# Substitutions in a minibinder against a zinc metalloproteinase

The target is an extracellular zinc metalloproteinase of the M10 family, from Bacilli; the sequence shown may be one domain of it.

Target: MKNKYSAKLGLTTLTVIFGLGLTPIANAKSIATPYSRSRWPHAQVTYVIQASSYERHVYQAAIQAWNATGHFKFVPGTTAHHQITLGTSNATSGQYYRLAGITFSTGYTNGYYTKAQVYLLTRNFVRYHYSYTDQVHVAEHELGHTIGLEHSRDRHSVMLADNRYNGISAADSAAVRLRYRLPVGRL

Starting binder, the first template: MTDEEFDELAEEIVDILLNNPDFGLDDDDFDDDNVFVDDLGDGVFEFTFIDGDEEYVARISKDPVPDE

Predicted structure:
């Protein structure tokens, strides 16, 4: 790897900014949750959970919370056919130092997602004393990434970068609705 | 990002791409001229891989434990 993948860090960092159009923020004290130019072809994905009973229940609670919004649906898949894998990792060092969760999403540039992988960092949950409810909030956050949501600066958003204590906000739910009303590549 | 952190992320991205049968990629498909990275901030990185007419992307969102 190292000798084959010398990446060129010459690209301008591009952050999608909701500054160019009308947003509900102008009429409220919340900040609209940003979302990716990418999305799934439909507001629905298939998943499998590869976790112990405890984190399986954590994921199931987070899935139920997102499904309850009515704007996106997580549906059980099979081992042979699914779009998202929901797992755990005991890693605590290197790039996993002080992480609660990590999401990998693959697809085409400004196009459809093809696969996603989530890891909840279970030894870090123990180390930093995460309750069941805290873990559900992290799982909700990571599932938000798989839907196409990005980090929010709203302290009440589930998509706060270091979220531990927030569930899905009205702004988060509205962002999912907007993302899936617009075609890929559009904001 | 340090060189070590970048290499670790790149290894994980390549592993994810190699394990996706829809792409049909192998280890020799990755080199300096066809992989690009963008640091989107707040622990989010985006790797773009160009292979002929196709432009693939992998995004990594690293979500930290809050500071005390």
């Amino acid at each position: 790897m190292k000798n084959k993948y010398s990446a060129k860090l010459g690209l301008t960092t591009l952050t999608v900014i909701f500054g160019l159009g009308l947003t509900p923020i102008a009429n409220a004290k919340s900040i609209a949750t940003p979302y990716s130019r990418s999305r799934w072809p439909h507001a629905q994905v298939t998943y499998v959970i590869q976790a112990s009973s405890y984190e399986r229940h954590v994921y199931q609670a987070a899935i139920q919370a997102w499904n309850a919004t009515g704007h996106f649906k997580f549906v059980p898949g099979t081992t042979a056919h699914h779009q998202i894998t929901l797992g755990t990792s005991n890693a605590t060092s290197g790039q996993y130092y002080r992480l609660a969760g990590i999401t990998f999403s693959t697809g085409y540039t400004n196009g459809y997602y093809t696969k996603a992988q989530v890891y909840l960092l279970t030894r870090n949950f123990v180390r930093y004393h995460y309750s069941y409810t805290d873990q559900v909030h992290v799982a909700e956050h990571e599932l938000g990434h798989t839907i196409g949501l990005e980090h929010s600066r709203d302290r009440h958003s589930v998509m706060l970068a270091d979220n531990r204590y927030n569930g899905i906000s009205a702004a988060d739910s509205a962002a999912v609705r907007l993302r899936y009303r617009l075609p890929v590549g559009r904001l | 990002m340090t060189d070590e952190e970048f290499d670790e992320l790149a290894e994980e991205i390549v592993d994810i791409l190699l394990n996706n049968p829809d792409f049909g990629l192998d280890d020799d498909d990755f080199d300096d001229d066809n992989v690009f990275v963008d640091d989107l901030g707040d622990g989010v990185f985006e790797f773009t891989f160009i292979d002929g007419d196709e432009e693939y992307v992998a995004r990594i969102s690293k979500d930290p434990v809050p500071d005390e």

Nothing here was tested at the bench: the structures, and every effect on binding, are a model's predictions.

## V37M, S61L, K62Y

In the template, V37 on the binder's first strand only grazes target A7 and K8. On the third strand, S61 pairs backbone to backbone with target T103 and rests against H145, while K62 lies against Q95, L99 and I102. Does making all three substitutions turn this into a better or a worse binder?

Neither; predicted binding stays comparable, and the template is unchanged. L61 keeps the T103 pairing and the H145 contact, and Y62 covers the same three target residues as K62. M37 has no lasting contact. The likely reason for the tie is that the larger side chains preserve the main contacts of the old ones.

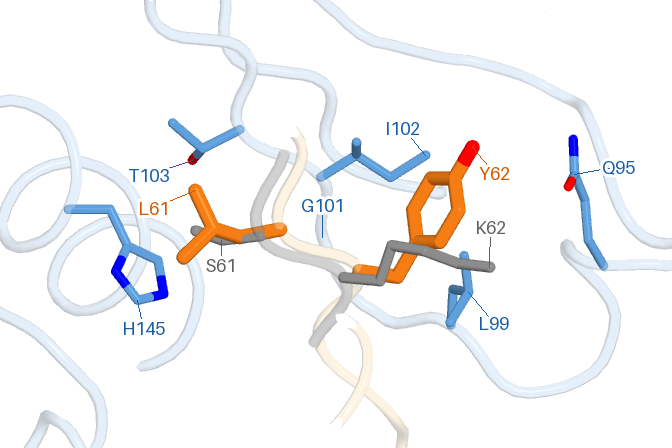
S61L and K62Y in close-up, old side chains gray and new ones orange, with target Q95, L99, G101, I102, T103 and H145 in blue. Only one of the repeated predictions is pictured each time, with dashes for its possible hydrogen bonds; the discussion ignores those that don't recur across predictions.

## D32P, E55T, D63W

D32, in a binder loop, lightly touches target K4, Y5 and S6. E55 pairs with T109 through its backbone. D63, near the end of strand 3, pairs with A100 and G101 through its backbone and hydrogen-bonds to H141, H145 and H151, though it sits close to the like-charged E142. What is the binding consequence of this triple mutant?

Sharply reduced binding is predicted, so the template stays. The model finds no binding arrangement reliable enough to read new contacts from. Tryptophan lacks the acid group that aspartate offers the three histidines, which may be part of the problem, but the three substitutions cannot be separated.

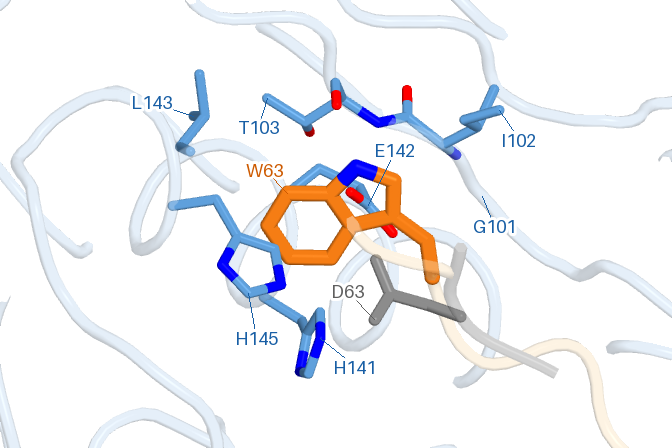
D63W, with the mutant laid onto the earlier design's pose, beside target G101, I102, T103, H141, E142, L143 and H145.

## V37H

V37 returns alone, still only brushing target A7 and K8. Better, worse or tie: which tag fits the histidine mutant?

Tie, by prediction; the template keeps V37. H37 makes no steady contact. Elsewhere, binder I13 gains F104 and E55 gains a hydrogen bond to T109, while binder F6 loses A7. Position 37 probably matters little because neither the old side chain nor the new one is firmly engaged.

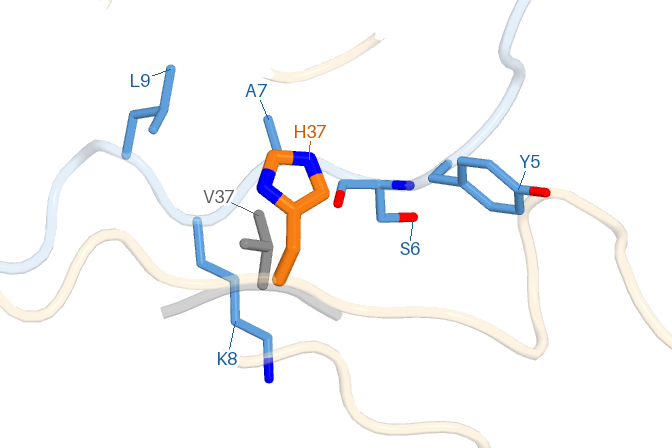
V37H in close-up with target Y5, S6, A7, K8 and L9.

## F30H, R59L, P64A

F30, in a loop, lies against target Y5. R59, on strand 3, pairs with S105 through its backbone and forms a salt bridge with E150. P64 rests on D162. What does the combined substitution do to the binder's affinity for the target?

It is predicted to lower it, plainly, and the template stands. The binder shifts on the target. L59 keeps the S105 pairing but loses the salt bridge, H30 and A64 make only light contacts, and binder I16 loses F104. An uncharged leucine cannot replace arginine's attraction to E150, a plausible contributor, though the mutant does not isolate it.

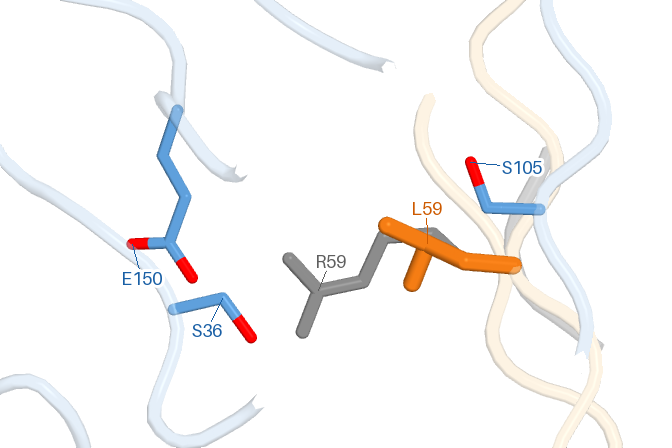
R59L in close-up with target S36, S105 and E150.

## D32K

D32 has only slight contact with target K4, Y5 and S6. Is reversing its charge a neutral change as far as binding goes?

Yes, it is predicted to be neutral, and the template keeps D32. K32 now lies against K4. Two positive charges would not be expected to attract, but this contact seems too marginal for the swap to matter much.

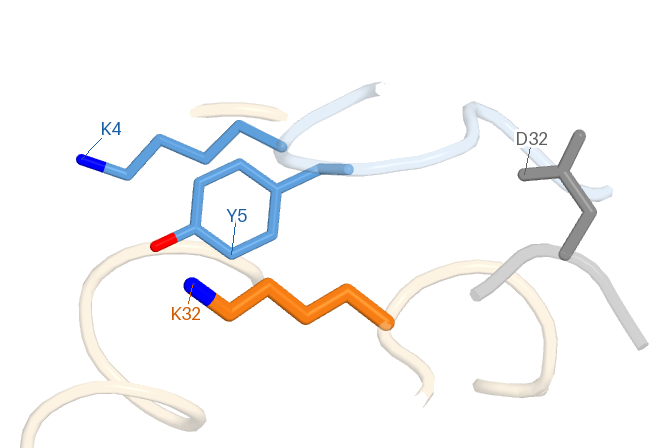
D32K, with the old binder laid onto the new pose, beside target K4 and Y5.

## K62R

K62 lies against target Q95, L99 and I102 from strand 3. Does arginine here, another positively charged residue, make a better or a worse binder?

A better binder, by prediction, and R62 is carried forward into the template. Its side chain hydrogen-bonds to the backbone of Q95 while still packing on L99 and I102. Arginine has more hydrogen-bonding groups than lysine, which may account for the gain. F23 also picks up Q117 and E55 a hydrogen bond to T109, while F30 lets go of Y5.

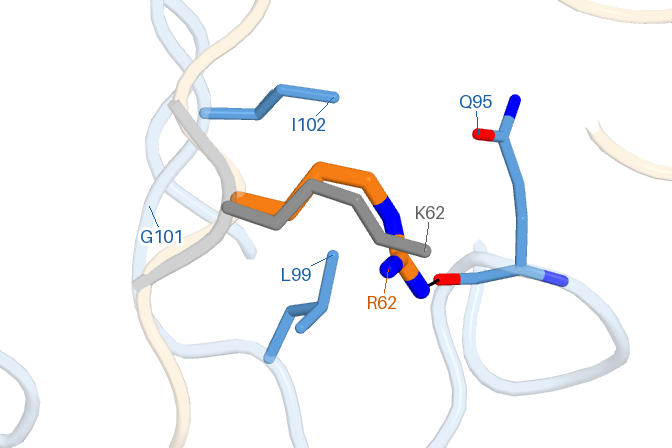
K62R in close-up with target Q95, L99, G101 and I102.

## D38E

D38, on the binder's first strand, makes faint contact with target L9. What is the binding consequence of lengthening this acid by one carbon?

Binding is predicted to be unaltered; the template keeps D38. E38 reaches K8, G10 and L11, but only lightly. The charge is the same and the contact remains weak, so a tie is unsurprising.

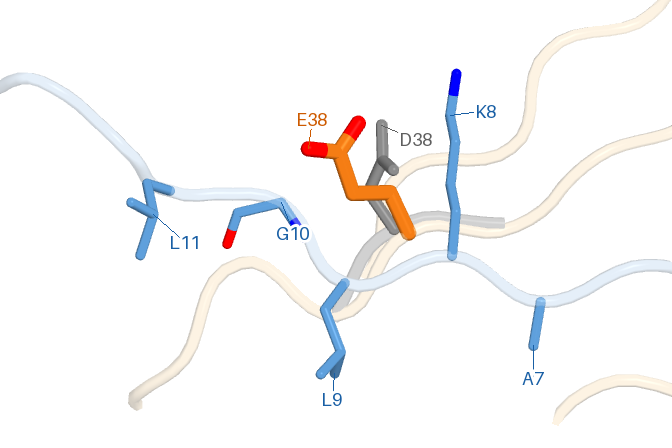
D38E in close-up with target A7, K8, L9, G10 and L11.

## F23L, I60V, R62M

In the current template, loop residue F23 packs on target F104, T106 and Q117. I60 packs on I102 and F104, and R62 hydrogen-bonds to the backbone of Q95 while covering L99 and I102. Should this mutant be tagged better, worse or tie?

Tie, the model predicts, so none of the three is adopted. L23 keeps all its predecessor's contacts, adding A116 and a backbone hydrogen bond to T106. V60 keeps F104 but not I102. M62 packs on Q95 and L99 without R62's hydrogen bond. All three newcomers are hydrophobic, which probably helps them hold this largely nonpolar contact, though gains and losses may also be cancelling.

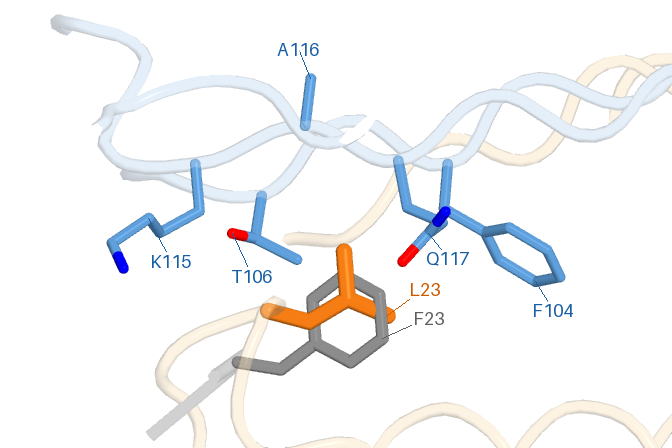
F23L in close-up with target F104, T106, K115, A116 and Q117.

## D7Y, L17Q, L40S

D7 and L17 are on the binder's helix, where D7 has no steady contact and L17 packs on target F104. L40, on strand 1, touches nothing steadily. What does this triple substitution do to affinity?

It is predicted to lower it greatly, and the template holds. Y7 gains F104, T106 and K115, yet the binder shifts: I16 loses F104, F23 loses T106 and D42 loses A161. Q17 makes a backbone hydrogen bond to Q95 in place of L17's packing. A polar glutamine suits the aromatic F104 less well than leucine, a possible factor among three untested singly.

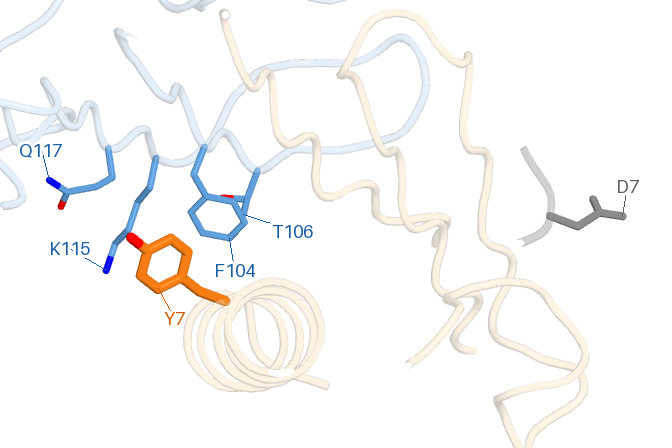
D7Y, with the old binder laid onto the new pose, beside target F104, T106, K115 and Q117.

## D22E, D31M, A58D

All three residues have light contacts: loop residue D22 with target T85 and K115, loop residue D31 with Y5, and strand residue A58 with S105 and T106. Is changing them together neutral for binding?

No, it is predicted to be detrimental, and the template remains. E22 hydrogen-bonds to Q117 and, through its backbone, to K115. D58 hydrogen-bonds to T106, while M31 touches nothing steadily. However, F23 loses T106 and V57 loses Y108. Perhaps the new polar contacts do not repay that lost packing; the culprit is not isolated.

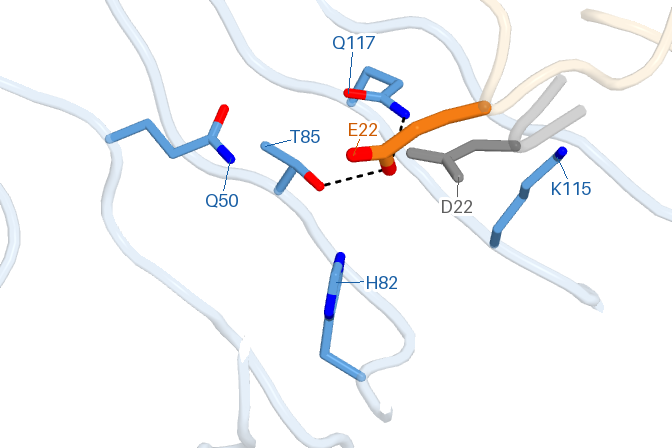
D22E in close-up with target Q50, H82, T85, K115 and Q117.

## P64Y

P64, at the end of strand 3, rests on target D162. Does a large aromatic residue here make the binder better or worse?

Worse, by prediction; P64 stays in the template. Y64 touches L99 and D162 and pairs with A161 through its backbone, but the binder shifts. F23 loses F104 and Q117, and E55 loses its hydrogen bond to T109. Tyrosine's greater bulk may be what disturbs the fit.

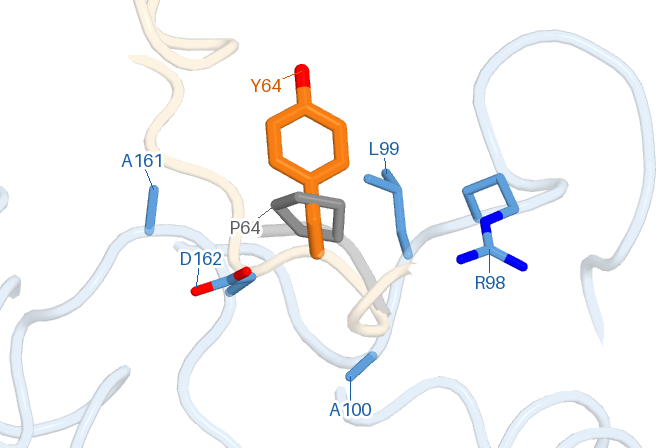
P64Y in close-up with target R98, L99, A100, A161 and D162.

## D22E

Here D22, with its light touch on target T85 and K115, is substituted alone. What is the consequence for binding?

Unaltered binding is predicted, and the template keeps D22. E22 hydrogen-bonds to T85, but E55 loses its hydrogen bond to T109 and V57 loses Y108. Keeping the negative charge probably makes this a mild swap. It also suggests that D22E alone does not explain the earlier triple mutant's loss.

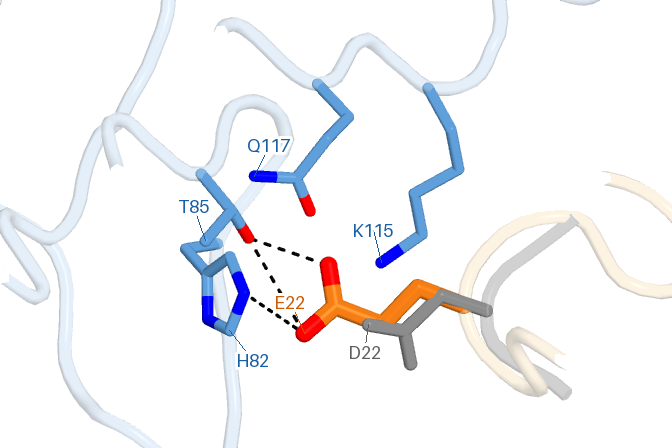
D22E in close-up with target H82, T85, K115 and Q117.

## R59H

R59 joins target S105 by backbone pairing and E150 by a salt bridge. Better, worse or tie for histidine in its place?

Worse, and by a wide margin in the model; R59 stays. The binder shifts, and H59 pairs with T103 instead of S105 and packs on H145. The E150 salt bridge is gone, F23 loses T106 and D42 loses A161. Histidine is smaller than arginine and often uncharged, so it is a poor substitute for a partner to E150.

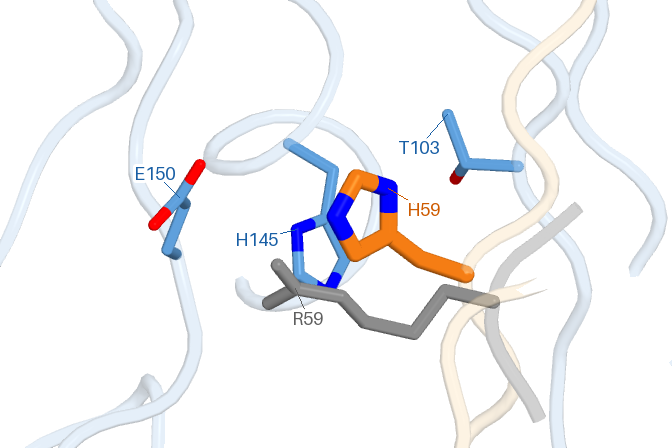
R59H, with the old binder laid onto the new pose, beside target T103, H145 and E150.

## E12Y, D33E, D42L

Helix residue E12 packs on target Q95, loop residue D33 has no steady contact, and loop residue D42 packs on A161. What does this mutant do to affinity?

It is predicted to lower it greatly, so the template is kept. Y12 retains Q95 and adds packing and a hydrogen bond to Y96; L42 touches both H151 and A161. L9 loses Q95 and F23 loses Q117, while D22 gains a salt bridge with K115. These contacts do not explain so large a drop.

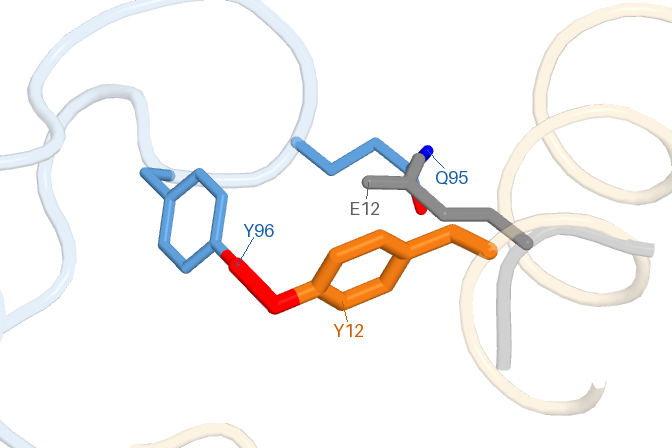
E12Y in close-up with target Q95 and Y96.

## I13L, D38E, I60V

Helix residue I13 barely meets target Q95 and F104, D38 grazes L9, and I60 packs on I102 and F104. Is this set of conservative substitutions neutral?

No, it is predicted to be beneficial, and all three enter the template. L13 touches lightly as before, E38 has no steady contact, and V60 keeps both its partners. The one clear gain is F23 packing on K115. The contacts barely account for the improvement, and no single substitution can claim it.

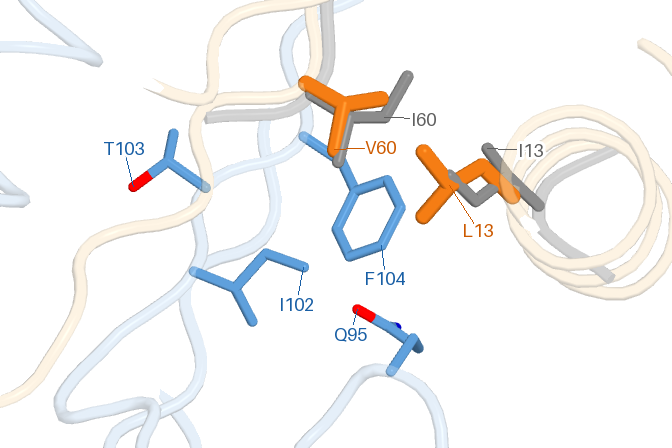
I60V and I13L in close-up with target Q95, I102, T103 and F104.

## The best design

The overall best carries K62R, I13L, D38E and I60V, and is predicted to bind far better than the starting binder.

Final binder: MTDEEFDELAEELVDILLNNPDFGLDDDDFDDDNVFVEDLGDGVFEFTFIDGDEEYVARVSRDPVPDE

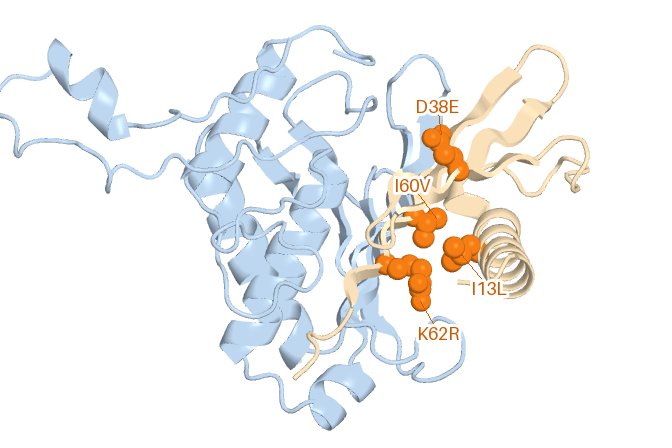
The whole final complex, target pale blue and binder pale orange, with side chains that differ from the start as orange spheres.

## What this target wants from a binder

The predictions favor a binder whose third strand, residues 55 to 63, pairs along the target's edge from T109 to A100. Position 59 wants arginine, opposite E150: histidine alone is costly, and leucine appears in a weaker mutant. Position 62 favors arginine, which can reach the backbone of Q95, although methionine ties when accompanied by two other changes.

At 63, aspartate looks worth keeping for its hydrogen bonds to H141, H145 and H151, part of this enzyme family's zinc-binding motif; the evidence against tryptophan comes only from a triple mutant. Position 64 favors compact proline over tyrosine.

Around F104, hydrophobic side chains fit: valine or isoleucine at 60, phenylalanine or perhaps leucine at 23, and leucine at 17, where glutamine appears only in a much weaker combination. Positions 22, 32, 37 and 38 tolerate the single substitutions tried.

Avoid giving up the charge at 59 or adding bulk at 64. Be wary, too, of judging a mutant by its new contacts alone: several gain some and are still predicted to bind worse.